The target was the Rhodanese domain-containing protein from Thermodesulfovibrio: MLDPDLGTIMVEEFKKITGKIPPNMIILDVRDSEKTQMGIIKGAKNIPVNELKDRLNELPKDKEIVVHCATGMRAEMAYNILKEAGYNVKFLDAIIQIKKGGKYTITEN
The starting binder was a nanobody, numbered sequentially from its first residue: QVQLVESGGGLVQAGGSLRLSCAASGFTEPIRHMYWYRQAPGKEREWVAAILLRKDITEYADSVKGRFTISRDNAKNTVYLQMNSLKPEDTAVYYCYVRERRRYWGQGTQVTVSA

This is the structural model for those sequences.
């Protein structure tokens, strides 16, 4: 057994941190950029998962990165990239629908 | 006990098609996501496609979007990867992946696309 940690964040914890993002955390939205025109969580940074490996220098290593997408699938991909690169990271394994203004609804997978 | 078994790989000419299968067994709870990854010689393993089984929501890597389709058999824990318009760049070992309480990988199935 080589990977006892799944790297997920609880939905309730995600709701707390997106309400007021702690200064030691970054919310990373890994959806394709056109999806963010429909809404993005206030204060989140968008780097599409396909660009992430080439854009790691935009992310601080001294903060916890919390990754989300729309369904959790691209977020897990991003988690793997960031973990391999030595970042402190968790990802949201949930369906999230984000509206203009950054409000959202969330359903656990 | 837990087992993921890929099948359907083979040799095909560019422009051709293959259908891969991943059969999952030994899981005690319903599987929620199934993924396809691939690894070409000398390269890192890369994500190809994913499906959220309860909602049939699918996602694809840009390199395969429009050519590959992931689907599933509702009667069993089996997903398929229909690969159309294959290119030599698609040559790789294709792996099935499931993450529930642990991460599980299949043994892989070789896909070789000749020019």
């Amino acid at each position: 057994m080589l990977d006892p940690d799944l790297g997920t964040i609880m939905v309730e914890e995600f709701k707390k941190i997106t309400g007021k993002i702690p200064p030691n955390m970054i919310i990373l939205d890994v959806r394709d950029s056109e999806k963010t025109q429909m809404g993005i969580i206030k204060g989140a940074k968008n780097i599409p998962v396909n660009e992430l490996k080439d854009r790691l220098n935009e992310l601080p290593k001294d903060k916890e990165i919390v990754v989300h997408c729309a369904t959790g699938m691209r977020a897990e991909m991003a988690y793997n990239i960031l973990k391999e690169a030595g970042y402190n990271v968790k990802f949201l394994d949930a369906i999230i629908q984000i509206k203009k203004g950054g409000k959202y609804t969330i359903t656990e997978n | 006990q837990v087992q993921l078994v890929e099948s359907g790989g083979g040799l095909v000419q560019a422009g051709g098609s293959l259908r891969l299968s991943c059969a999952a067994s030994g899981f005690t709870e319903p599987i929620r996501h199934m993924y396809w990854y691939r690894q070409a010689p000398g390269k890192e393993r890369e994500w190809v496609a994913a499906i959220l089984l309860r909602k049939d929501i699918t996602e694809y890597a840009d390199s395969v979007k429009g050519r590959f389709t992931i689907s599933r058999d509702n009667a069993k824990n089996t997903v398929y990867l229909q690969m159309n318009s294959l290119k030599p760049e698609d040559t790789a070992v294709y792996y099935c992946y499931v993450r529930e309480r642990r991460r599980y990988w299949g043994q892989g199935t070789q896909v070789t696309v000749s020019a």
Both the structures and the changes in binding described here were computed by a prediction model; nothing was measured at the bench.

### Variant 1

The first variant carried two substitutions, p.Tyr35Leu in CDR1 and p.Arg103Gln in CDR3. Tyr35 had packed on the target's Met73 and hydrogen-bonded to its Glu76. Arg103 had packed on the target's Leu6 and hydrogen-bonded to the backbone of Asp5 and Leu6.

The variant was predicted to engage the target far less strongly than the incumbent, which stayed in place. The model could not place the new side chains reliably, so there were no contacts to read. One likely problem was that leucine has neither the aromatic ring nor the polar group of tyrosine.

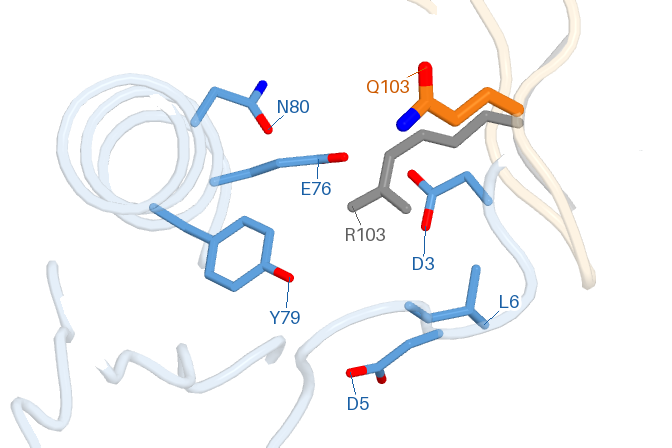
Close-up of p.Arg103Gln, with the variant laid onto the earlier design's pose: old side chain gray, new one orange, and target residues, including Asp5, Leu6 and Glu76, blue. Dashes in these pictures mark polar contacts in a single prediction; a bond that most other predictions lack is treated as absent in the text.

### Variant 2

Next came four substitutions: p.His33Asn in CDR1, and p.Arg99Trp, p.Arg101Gly and p.Arg103Asp in CDR3. His33 had packed on the target's Met73 and hydrogen-bonded to Asn109. Arg99 had formed salt bridges with the target's Glu76 and Asp93 and packed on Leu6, Glu76 and Phe91. Arg101 had only grazed Leu6, while Arg103 had held Leu6 and the nearby backbone.

With all four in the sequence, predicted affinity was lower, and the incumbent was kept. The modelled pose shifted. Asn33 still packed on Met73 but now hydrogen-bonded to Glu76, and Trp99 packed on Glu76 and Asn80. Positions 101 and 103 lost steady contact. A negative charge at 103, close to the target's Asp5, was probably unwelcome.

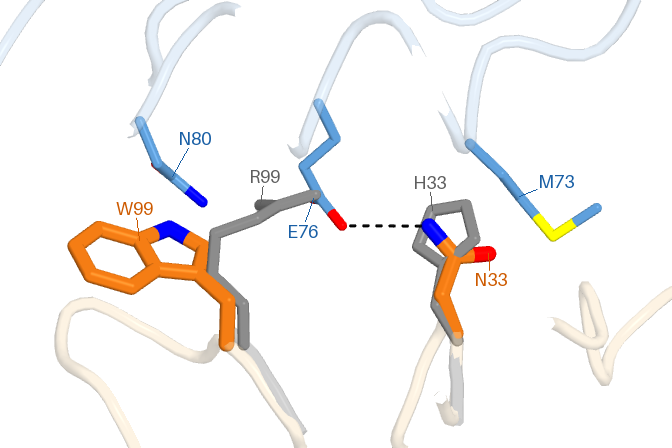
Close-up of p.Arg99Trp and p.His33Asn, with the old binder laid onto the new pose, beside the target's Met73, Glu76 and Asn80.

### Variant 3

This variant combined p.Arg32Leu in CDR1 with p.Tyr97Arg, p.Arg101Tyr and p.Arg103Thr in CDR3. Arg32 had packed on the target's Asn109 and hydrogen-bonded to its backbone. Tyr97 had packed on and hydrogen-bonded to Glu76. Arg101 and Arg103 were still as in the starting binder, near Leu6.

The variant was judged likely to bind the target less avidly than the incumbent, so nothing was carried forward. The new side chains had no dependable placement. Threonine is much smaller than arginine, which may have cost the hold on Leu6, but four simultaneous changes cannot be untangled.

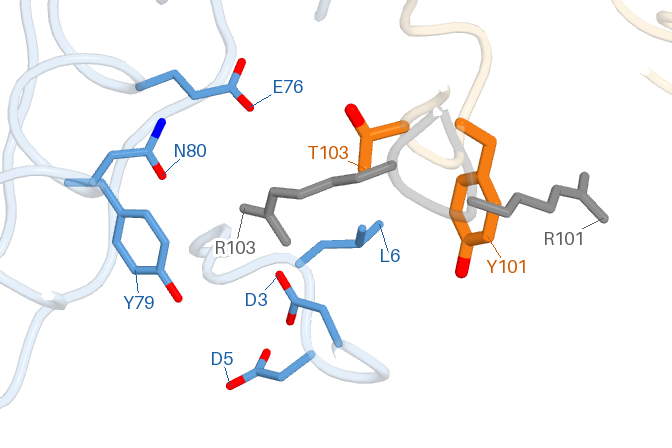
Close-up of p.Arg103Thr and p.Arg101Tyr, with the variant laid onto the earlier design's pose, near the target's Asp5, Leu6 and Glu76.

### Variant 4

Two CDR1 substitutions followed, p.Arg32Ser and p.Tyr35Trp. The incumbent's Arg32 still held Asn109, and its Tyr35 still packed on Met73 and hydrogen-bonded to Glu76.

The complex with the target was predicted to be about equally stable, and the incumbent was retained. Ser32 made no lasting contact, while Trp35 packed on both Met73 and Glu76. The large aromatic surface of tryptophan plausibly offset what was lost, including tyrosine's hydrogen bond.

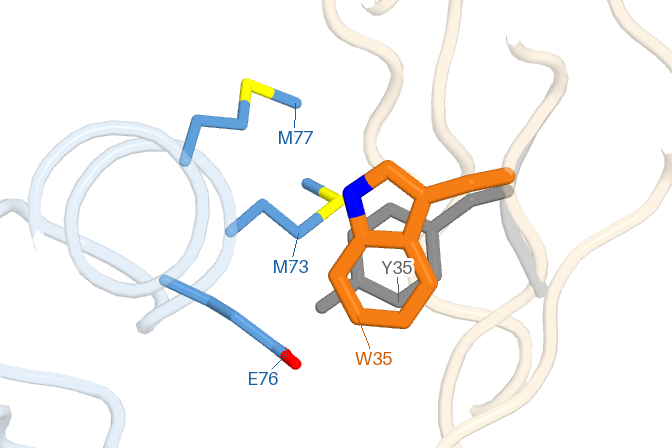
Close-up of p.Tyr35Trp beside the target's Met73, Glu76 and Met77.

### Variant 5

CDR1 changed again, this time through p.Arg32Lys and p.His33Tyr. Arg32 had touched the target's Asn109. His33 had packed on Met73 and hydrogen-bonded to Asn109.

The binder with this pair was predicted to bind the target more avidly than the incumbent, and both substitutions were carried forward. Lys32 reproduced arginine's contacts with Asn109. Tyr33 packed on Met73 and Asn109, and hydrogen-bonded to Asp93, Asn109 and the backbone of Thr71. Tyrosine probably suited this spot because it combines an aromatic ring with a polar group, though the pair was not separated.

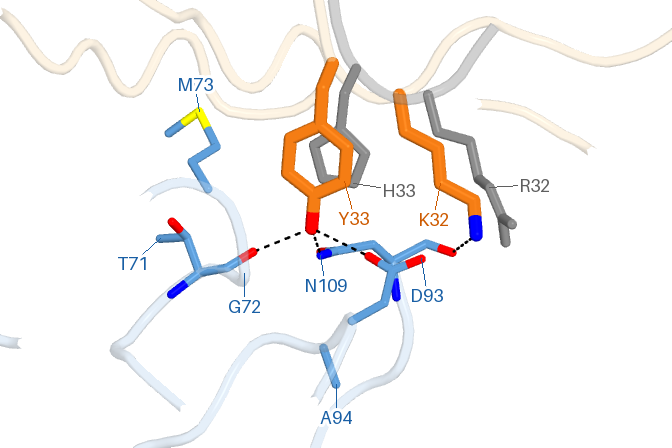
Close-up of p.His33Tyr and p.Arg32Lys among the target's Thr71, Met73, Asp93 and Asn109.

### Variant 6

Four substitutions were made on the new incumbent: p.Tyr33Asn in CDR1, p.Glu59Ser in CDR2, and p.Arg99Asp and p.Arg103Ile in CDR3. Tyr33 had the contacts just described. Glu59 packed on and salt-bridged the target's Arg74. Arg99 paired with Glu76 and Asp93, and Arg103 now also paired with Glu76 while holding Leu6.

The variant was predicted to engage the target far less strongly than the incumbent, which remained. No new contact could be read with confidence. Asp99 placed a negative charge where the target offers Glu76 and Asp93, so repulsion was a likely contributor.

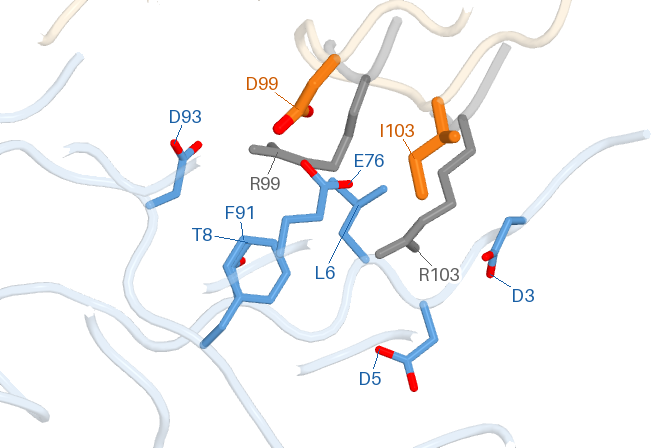
Close-up of p.Arg99Asp and p.Arg103Ile, with the variant laid onto the earlier design's pose, near the target's Leu6, Glu76, Phe91 and Asp93.

### Variant 7

Here p.Leu52Val in CDR2 was paired with p.Arg103Met in CDR3. Leu52 had packed on the target's Thr71, Met73 and Ile95. Arg103 had packed on Leu6, hydrogen-bonded to the backbone of Asp5 and Leu6, and salt-bridged Glu76.

Once both were in the sequence, predicted affinity was far lower, and the incumbent stood. The new side chains could not be placed with confidence. Methionine carries no charge, so the pairing with Glu76 was probably forfeited; valine, smaller than leucine, may also have filled its pocket less well.

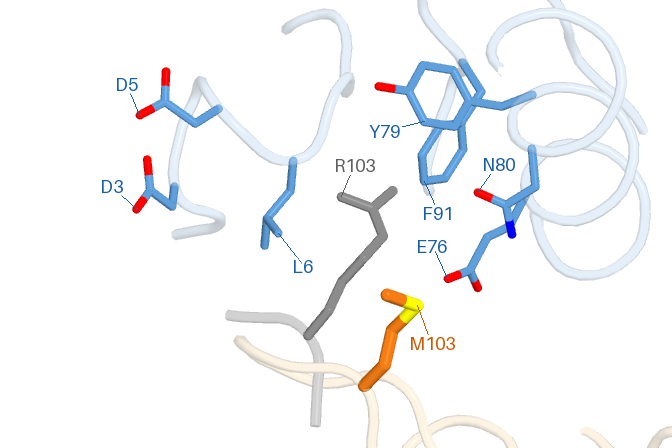
Close-up of p.Arg103Met near the target's Asp5, Leu6, Glu76 and Tyr79.

### Variant 8

The next pair was p.Tyr33Gln in CDR1 and p.Ile51Trp in CDR2. Tyr33 had packed on Met73 and Asn109 and hydrogen-bonded to Asp93, Asn109 and the backbone of Thr71. Ile51 had only brushed the target's Met73.

This variant was considered likely to bind the target less avidly than the incumbent, which was kept. Gln33 retained just a hydrogen bond to Asp93, and Trp51 still only brushed Met73. Lys32 lost Asn109, and Arg99 lost its packing on Phe91. Glutamine is polar but has no aromatic ring, a likely reason for the thinner contact at 33.

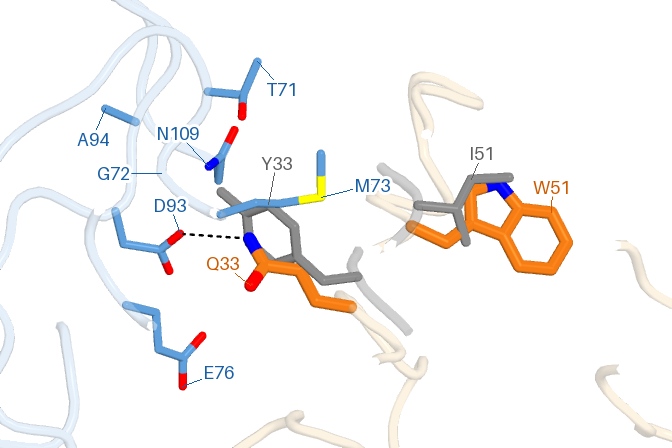
Close-up of p.Tyr33Gln and p.Ile51Trp among the target's Thr71, Met73, Asp93 and Asn109.

### Variant 9

A single substitution came next, p.Glu59Asp in CDR2. Glu59 had packed on the target's Arg74 and formed a salt bridge with it.

Following this change, the complex with the target was predicted to be more stable, and Asp59 was carried forward. It kept the salt bridge but not the packing. Elsewhere, Tyr35 gained packing on Glu76 and Arg103 on Tyr79, while Tyr33 exchanged a hydrogen bond to Asp93 for one to that residue's backbone. The shorter acid evidently preserved the charge pairing in the model; the gain may have come from those adjustments elsewhere.

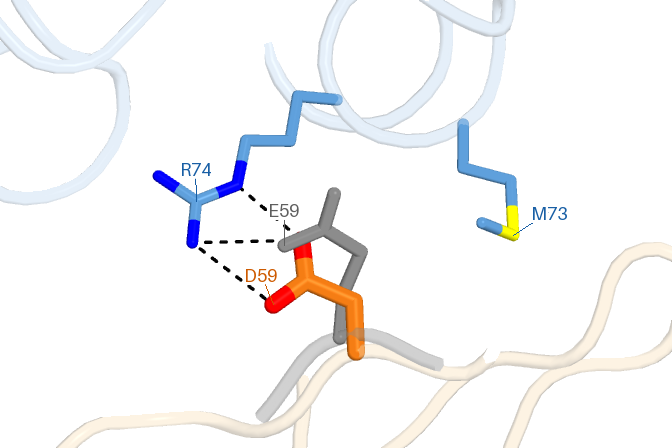
Close-up of p.Glu59Asp beside the target's Met73 and Arg74.

### Variant 10

This variant brought p.Ala50Tyr and p.Arg54Gln in CDR2 together with p.Arg99Asp and p.Arg103Phe in CDR3. Ala50 had packed on the target's Met73, and Arg54 had lightly touched Glu108 and Asn109. Arg99 had paired with Glu76 and Asp93 and packed on Glu76 and Phe91. Arg103 had salt-bridged Glu76, packed on Tyr79 and hydrogen-bonded to the backbone of Leu6.

The binder was predicted to bind the target far less avidly than the incumbent, which stayed. Again the new side chains had no reliable position. Asp99 would have faced acidic Glu76 and Asp93, a probable source of repulsion, though the other three changes could have contributed.

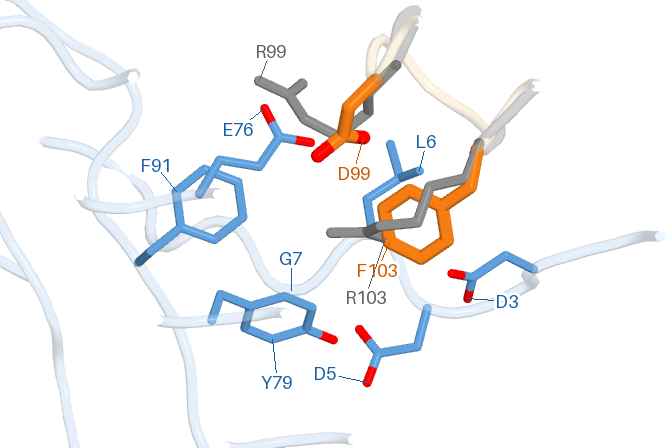
Close-up of p.Arg103Phe and p.Arg99Asp, with the variant laid onto the earlier design's pose, near the target's Leu6, Glu76, Tyr79 and Phe91.

### Variant 11

One substitution was made in CDR1, p.Glu29Arg. Glu29 had no steady contact with the target.

The variant was predicted to engage the target less strongly than the incumbent, and the change was dropped. Arg29 made no steady contact either, so the contacts left this result unexplained.

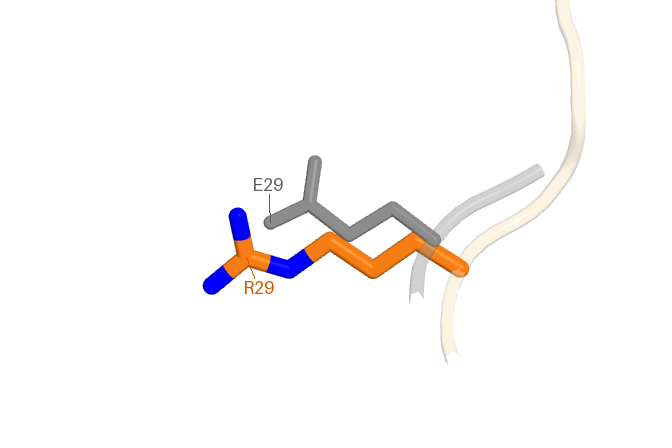
Close-up of p.Glu29Arg, with no target residue close enough to be drawn.

### Variant 12

Two neighbors in CDR3 changed: p.Arg99Trp and p.Glu100Asp. Arg99 had salt bridges with the target's Glu76 and Asp93 and packed on Glu76 and Phe91. Glu100 had merely skimmed Leu6.

With both in the sequence, predicted affinity was essentially unchanged, so the incumbent was kept. Trp99 packed on Glu76, Tyr79 and Phe91, while Asp100 had no steady contact. Arg103 lost its salt bridge with Glu76 and its hydrogen bond to the backbone of Leu6. Aromatic packing at 99 probably compensated for the missing charge pairs.

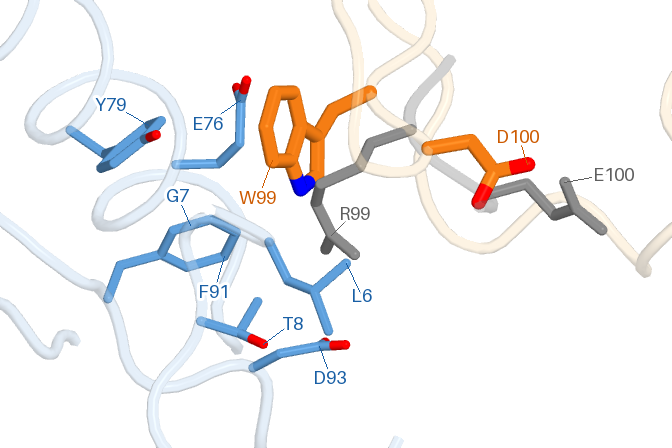
Close-up of p.Arg99Trp and p.Glu100Asp near the target's Leu6, Glu76, Tyr79 and Phe91.

### Variant 13

CDR3 was altered at p.Glu100Asp and p.Arg101Gly, with Arg99 still in the incumbent. Both original residues had only skimmed the target's Leu6.

The variant was judged likely to bind the target far less avidly than the incumbent, and neither change was kept. Asp100 lost its slight contact, and Gly101 sat loosely near Asp3 and Leu6. The larger losses were in CDR1: Tyr35 no longer packed on Met73 or Glu76, and Tyr33 lost its hydrogen bond to the backbone of Asp93. Why changes in CDR3 disturbed CDR1 was not clear from the contacts.

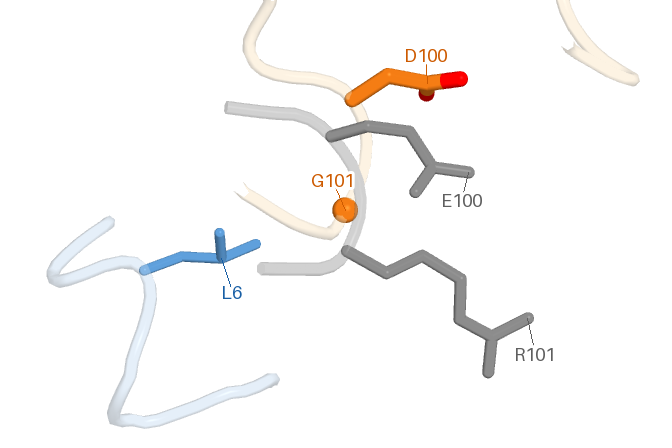
Close-up of p.Arg101Gly and p.Glu100Asp beside the target's Leu6.

### Variant 14

Next, p.Thr58Gly in CDR2 was combined with p.Arg99Trp in CDR3. Thr58 had no steady target contact; Arg99 had its familiar pairs with Glu76 and Asp93.

The complex was predicted to be more stable, and both substitutions joined the incumbent. Gly58 made no steady contact. Trp99 packed on the target's Leu6, Gly7, Thr8, Glu76, Tyr79 and Phe91, and Trp47 gained packing on Arg74. Tryptophan's broad aromatic surface probably suited this patch, but the share owed to Gly58 was unresolved.

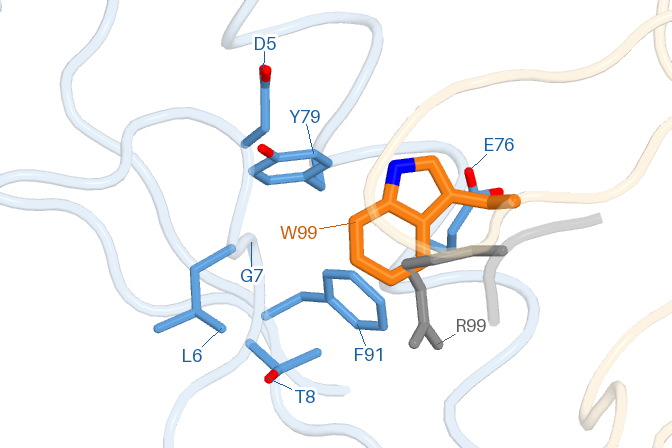
Close-up of p.Arg99Trp among the target's Leu6, Thr8, Glu76, Tyr79 and Phe91.

### Variant 15

Four substitutions followed: p.Lys32Asp and p.Tyr35Gln in CDR1, p.Arg54Tyr and p.Gly58Ile in CDR2. Lys32 now salt-bridged the target's Asp93 and packed on it and Asn109. Tyr35 packed on Met73, Glu76 and Met77, with hydrogen bonds to Glu76 and the backbone of Met73. Arg54 packed on Asn109 and hydrogen-bonded to the backbone of Glu108. Gly58 touched nothing steadily.

The binder was predicted to bind the target far less avidly than the incumbent, which remained. It adopted a different pose: Asp32 had no steady contact, Gln35 hydrogen-bonded to Asn80, Tyr54 moved to Asp32 and Arg74 of the target, and Ile58 grazed Met77. Reversing the charge at 32, opposite Asp93, was a likely factor.

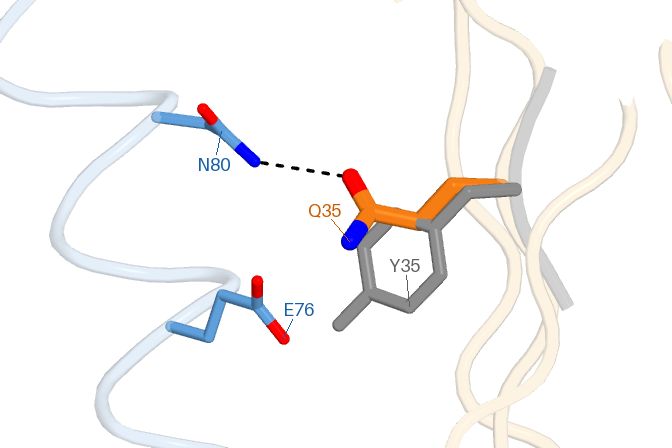
Close-up of p.Tyr35Gln, with the old binder laid onto the new pose, beside the target's Glu76 and Asn80.

### Variant 16

This variant paired p.Lys32Asn in CDR1 with p.Asp59Glu in CDR2, the latter restoring the starting residue. Lys32 had its salt bridge with Asp93, and Asp59 had one with Arg74.

The variant was predicted to engage the target far less strongly than the incumbent, so neither change was kept. Asn32 hydrogen-bonded to Asp93 and packed on Asn109. Glu59 kept its salt bridge and even added contacts with Thr71 and Met73. Trp47 lost Arg74, and Leu52 lost Asn109. Losing the positive charge opposite Asp93 may have hurt, but the contacts did not account for so large a drop.

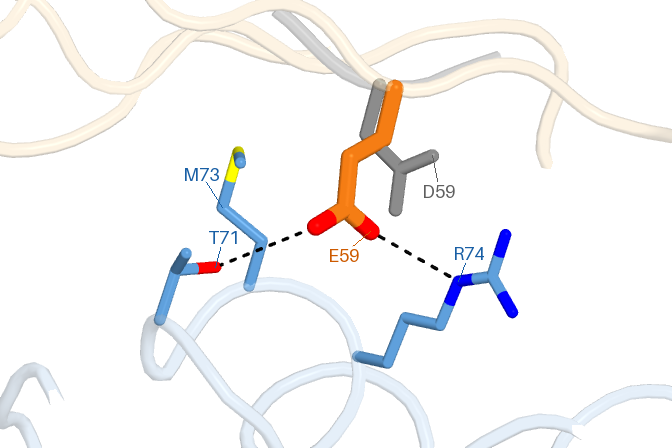
Close-up of p.Asp59Glu beside the target's Thr71, Met73 and Arg74.

### Variant 17

The substitutions here were p.Tyr35Arg in CDR1 and p.Leu52Met in CDR2. Tyr35 had packed on Met73, Glu76 and Met77 and hydrogen-bonded to Glu76 and the backbone of Met73. Leu52 had packed on Met73, Ile95 and Asn109.

With this pair in place, predicted affinity was far lower, and the incumbent survived. Arg35 salt-bridged Glu76 but packed only on Met77, and Met52 lost Ile95. Tyr33 also lost its hydrogen bond to the backbone of Thr71. Arginine has no aromatic ring, so its charge pairing probably did not make up for the lost packing.

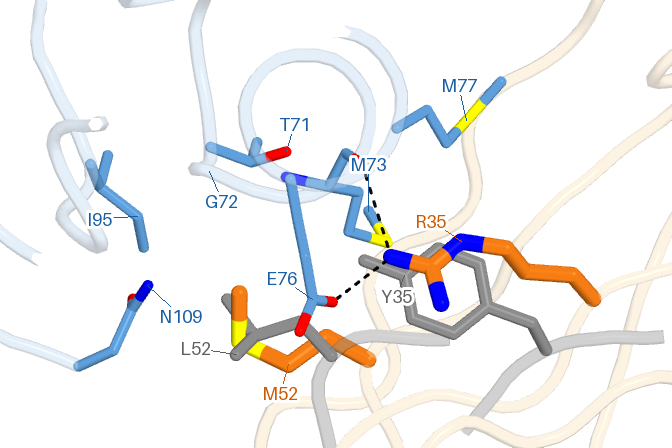
Close-up of p.Tyr35Arg and p.Leu52Met among the target's Met73, Glu76, Met77 and Ile95.

### Variant 18

This variant carried p.Glu29Arg in CDR1 with p.Glu100Asp, p.Arg101Gly and p.Arg103His in CDR3. Glu29 and Glu100 had no steady contacts. Arg101 salt-bridged the target's Asp3, while Arg103 packed on Asn80 and salt-bridged Glu84.

The variant was judged likely to bind the target more avidly than the incumbent, and all four substitutions were adopted. Arg29 packed on Pro4, His103 kept Asn80, and positions 100 and 101 made only light contacts. Trp99 gained packing on Asn80 and a hydrogen bond to the backbone of Leu6. Tyr97 lost Glu76, and Glu44 lost its salt bridge with Lys53. The fuller engagement of aromatic Trp99 may explain the gain, but the four changes were never separated.

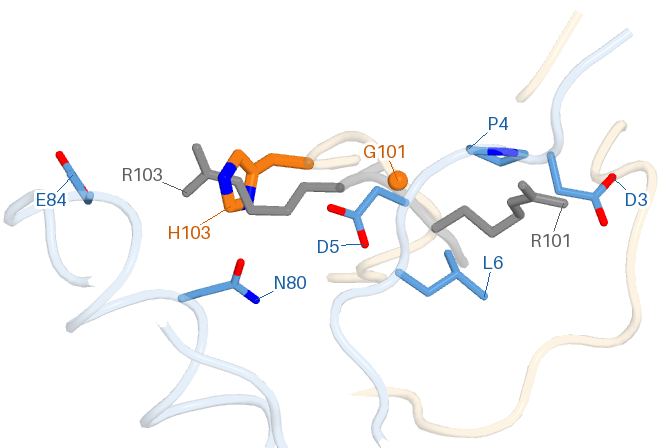
Close-up of p.Arg101Gly and p.Arg103His near the target's Pro4, Leu6, Asn80 and Glu84.

### What this target wanted

That last variant was the overall best, predicted to bind far more strongly than the starting binder: QVQLVESGGGLVQAGGSLRLSCAASGFTRPIKYMYWYRQAPGKEREWVAAILLRKDIGDYADSVKGRFTISRDNAKNTVYLQMNSLKPEDTAVYYCYVWDGRHYWGQGTQVTVSA

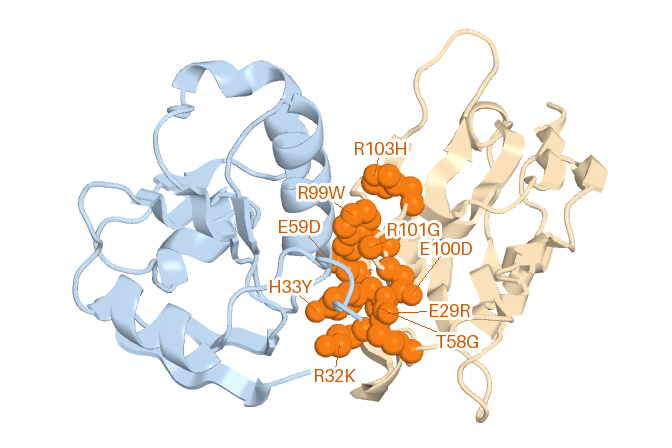
The whole final complex, with the target pale blue, the binder pale orange, and the side chains that differ from the start shown as orange spheres.

The predictions favored an aromatic core in CDR1. Tyr33 reached Met73, Asp93 and Asn109 of the target, and variants with asparagine or glutamine there fell behind. At 35, tyrosine packed on Met73, Glu76 and Met77; tryptophan was tolerated alongside Ser32, whereas leucine, glutamine and arginine appeared only in much weaker combinations.

Charge mattered around that core. Lysine at 32 suited Asp93, although serine had cost little in the starting background. At 59, a short acid was favored opposite Arg74, and this was the one gain seen from a single substitution. In CDR2, Ala50 and Leu52 packed on Met73, and every variant that altered them lost ground, always with other changes present.

In CDR3, a large aromatic residue at 99 was favored over the patch formed by Leu6, Glu76, Tyr79 and Asn80, given suitable neighbors. Aspartate there, facing Glu76 and Asp93, was best avoided. At 103, arginine served early and histidine later, while the other replacements tried all sat in weaker variants.

Context was the final lesson. Arg29 lost when alone, and Asp100 with Gly101 lost badly beside Arg99, yet all three were part of the best design, where Trp99 was present. The predictions therefore favored retesting such changes whenever their surroundings changed.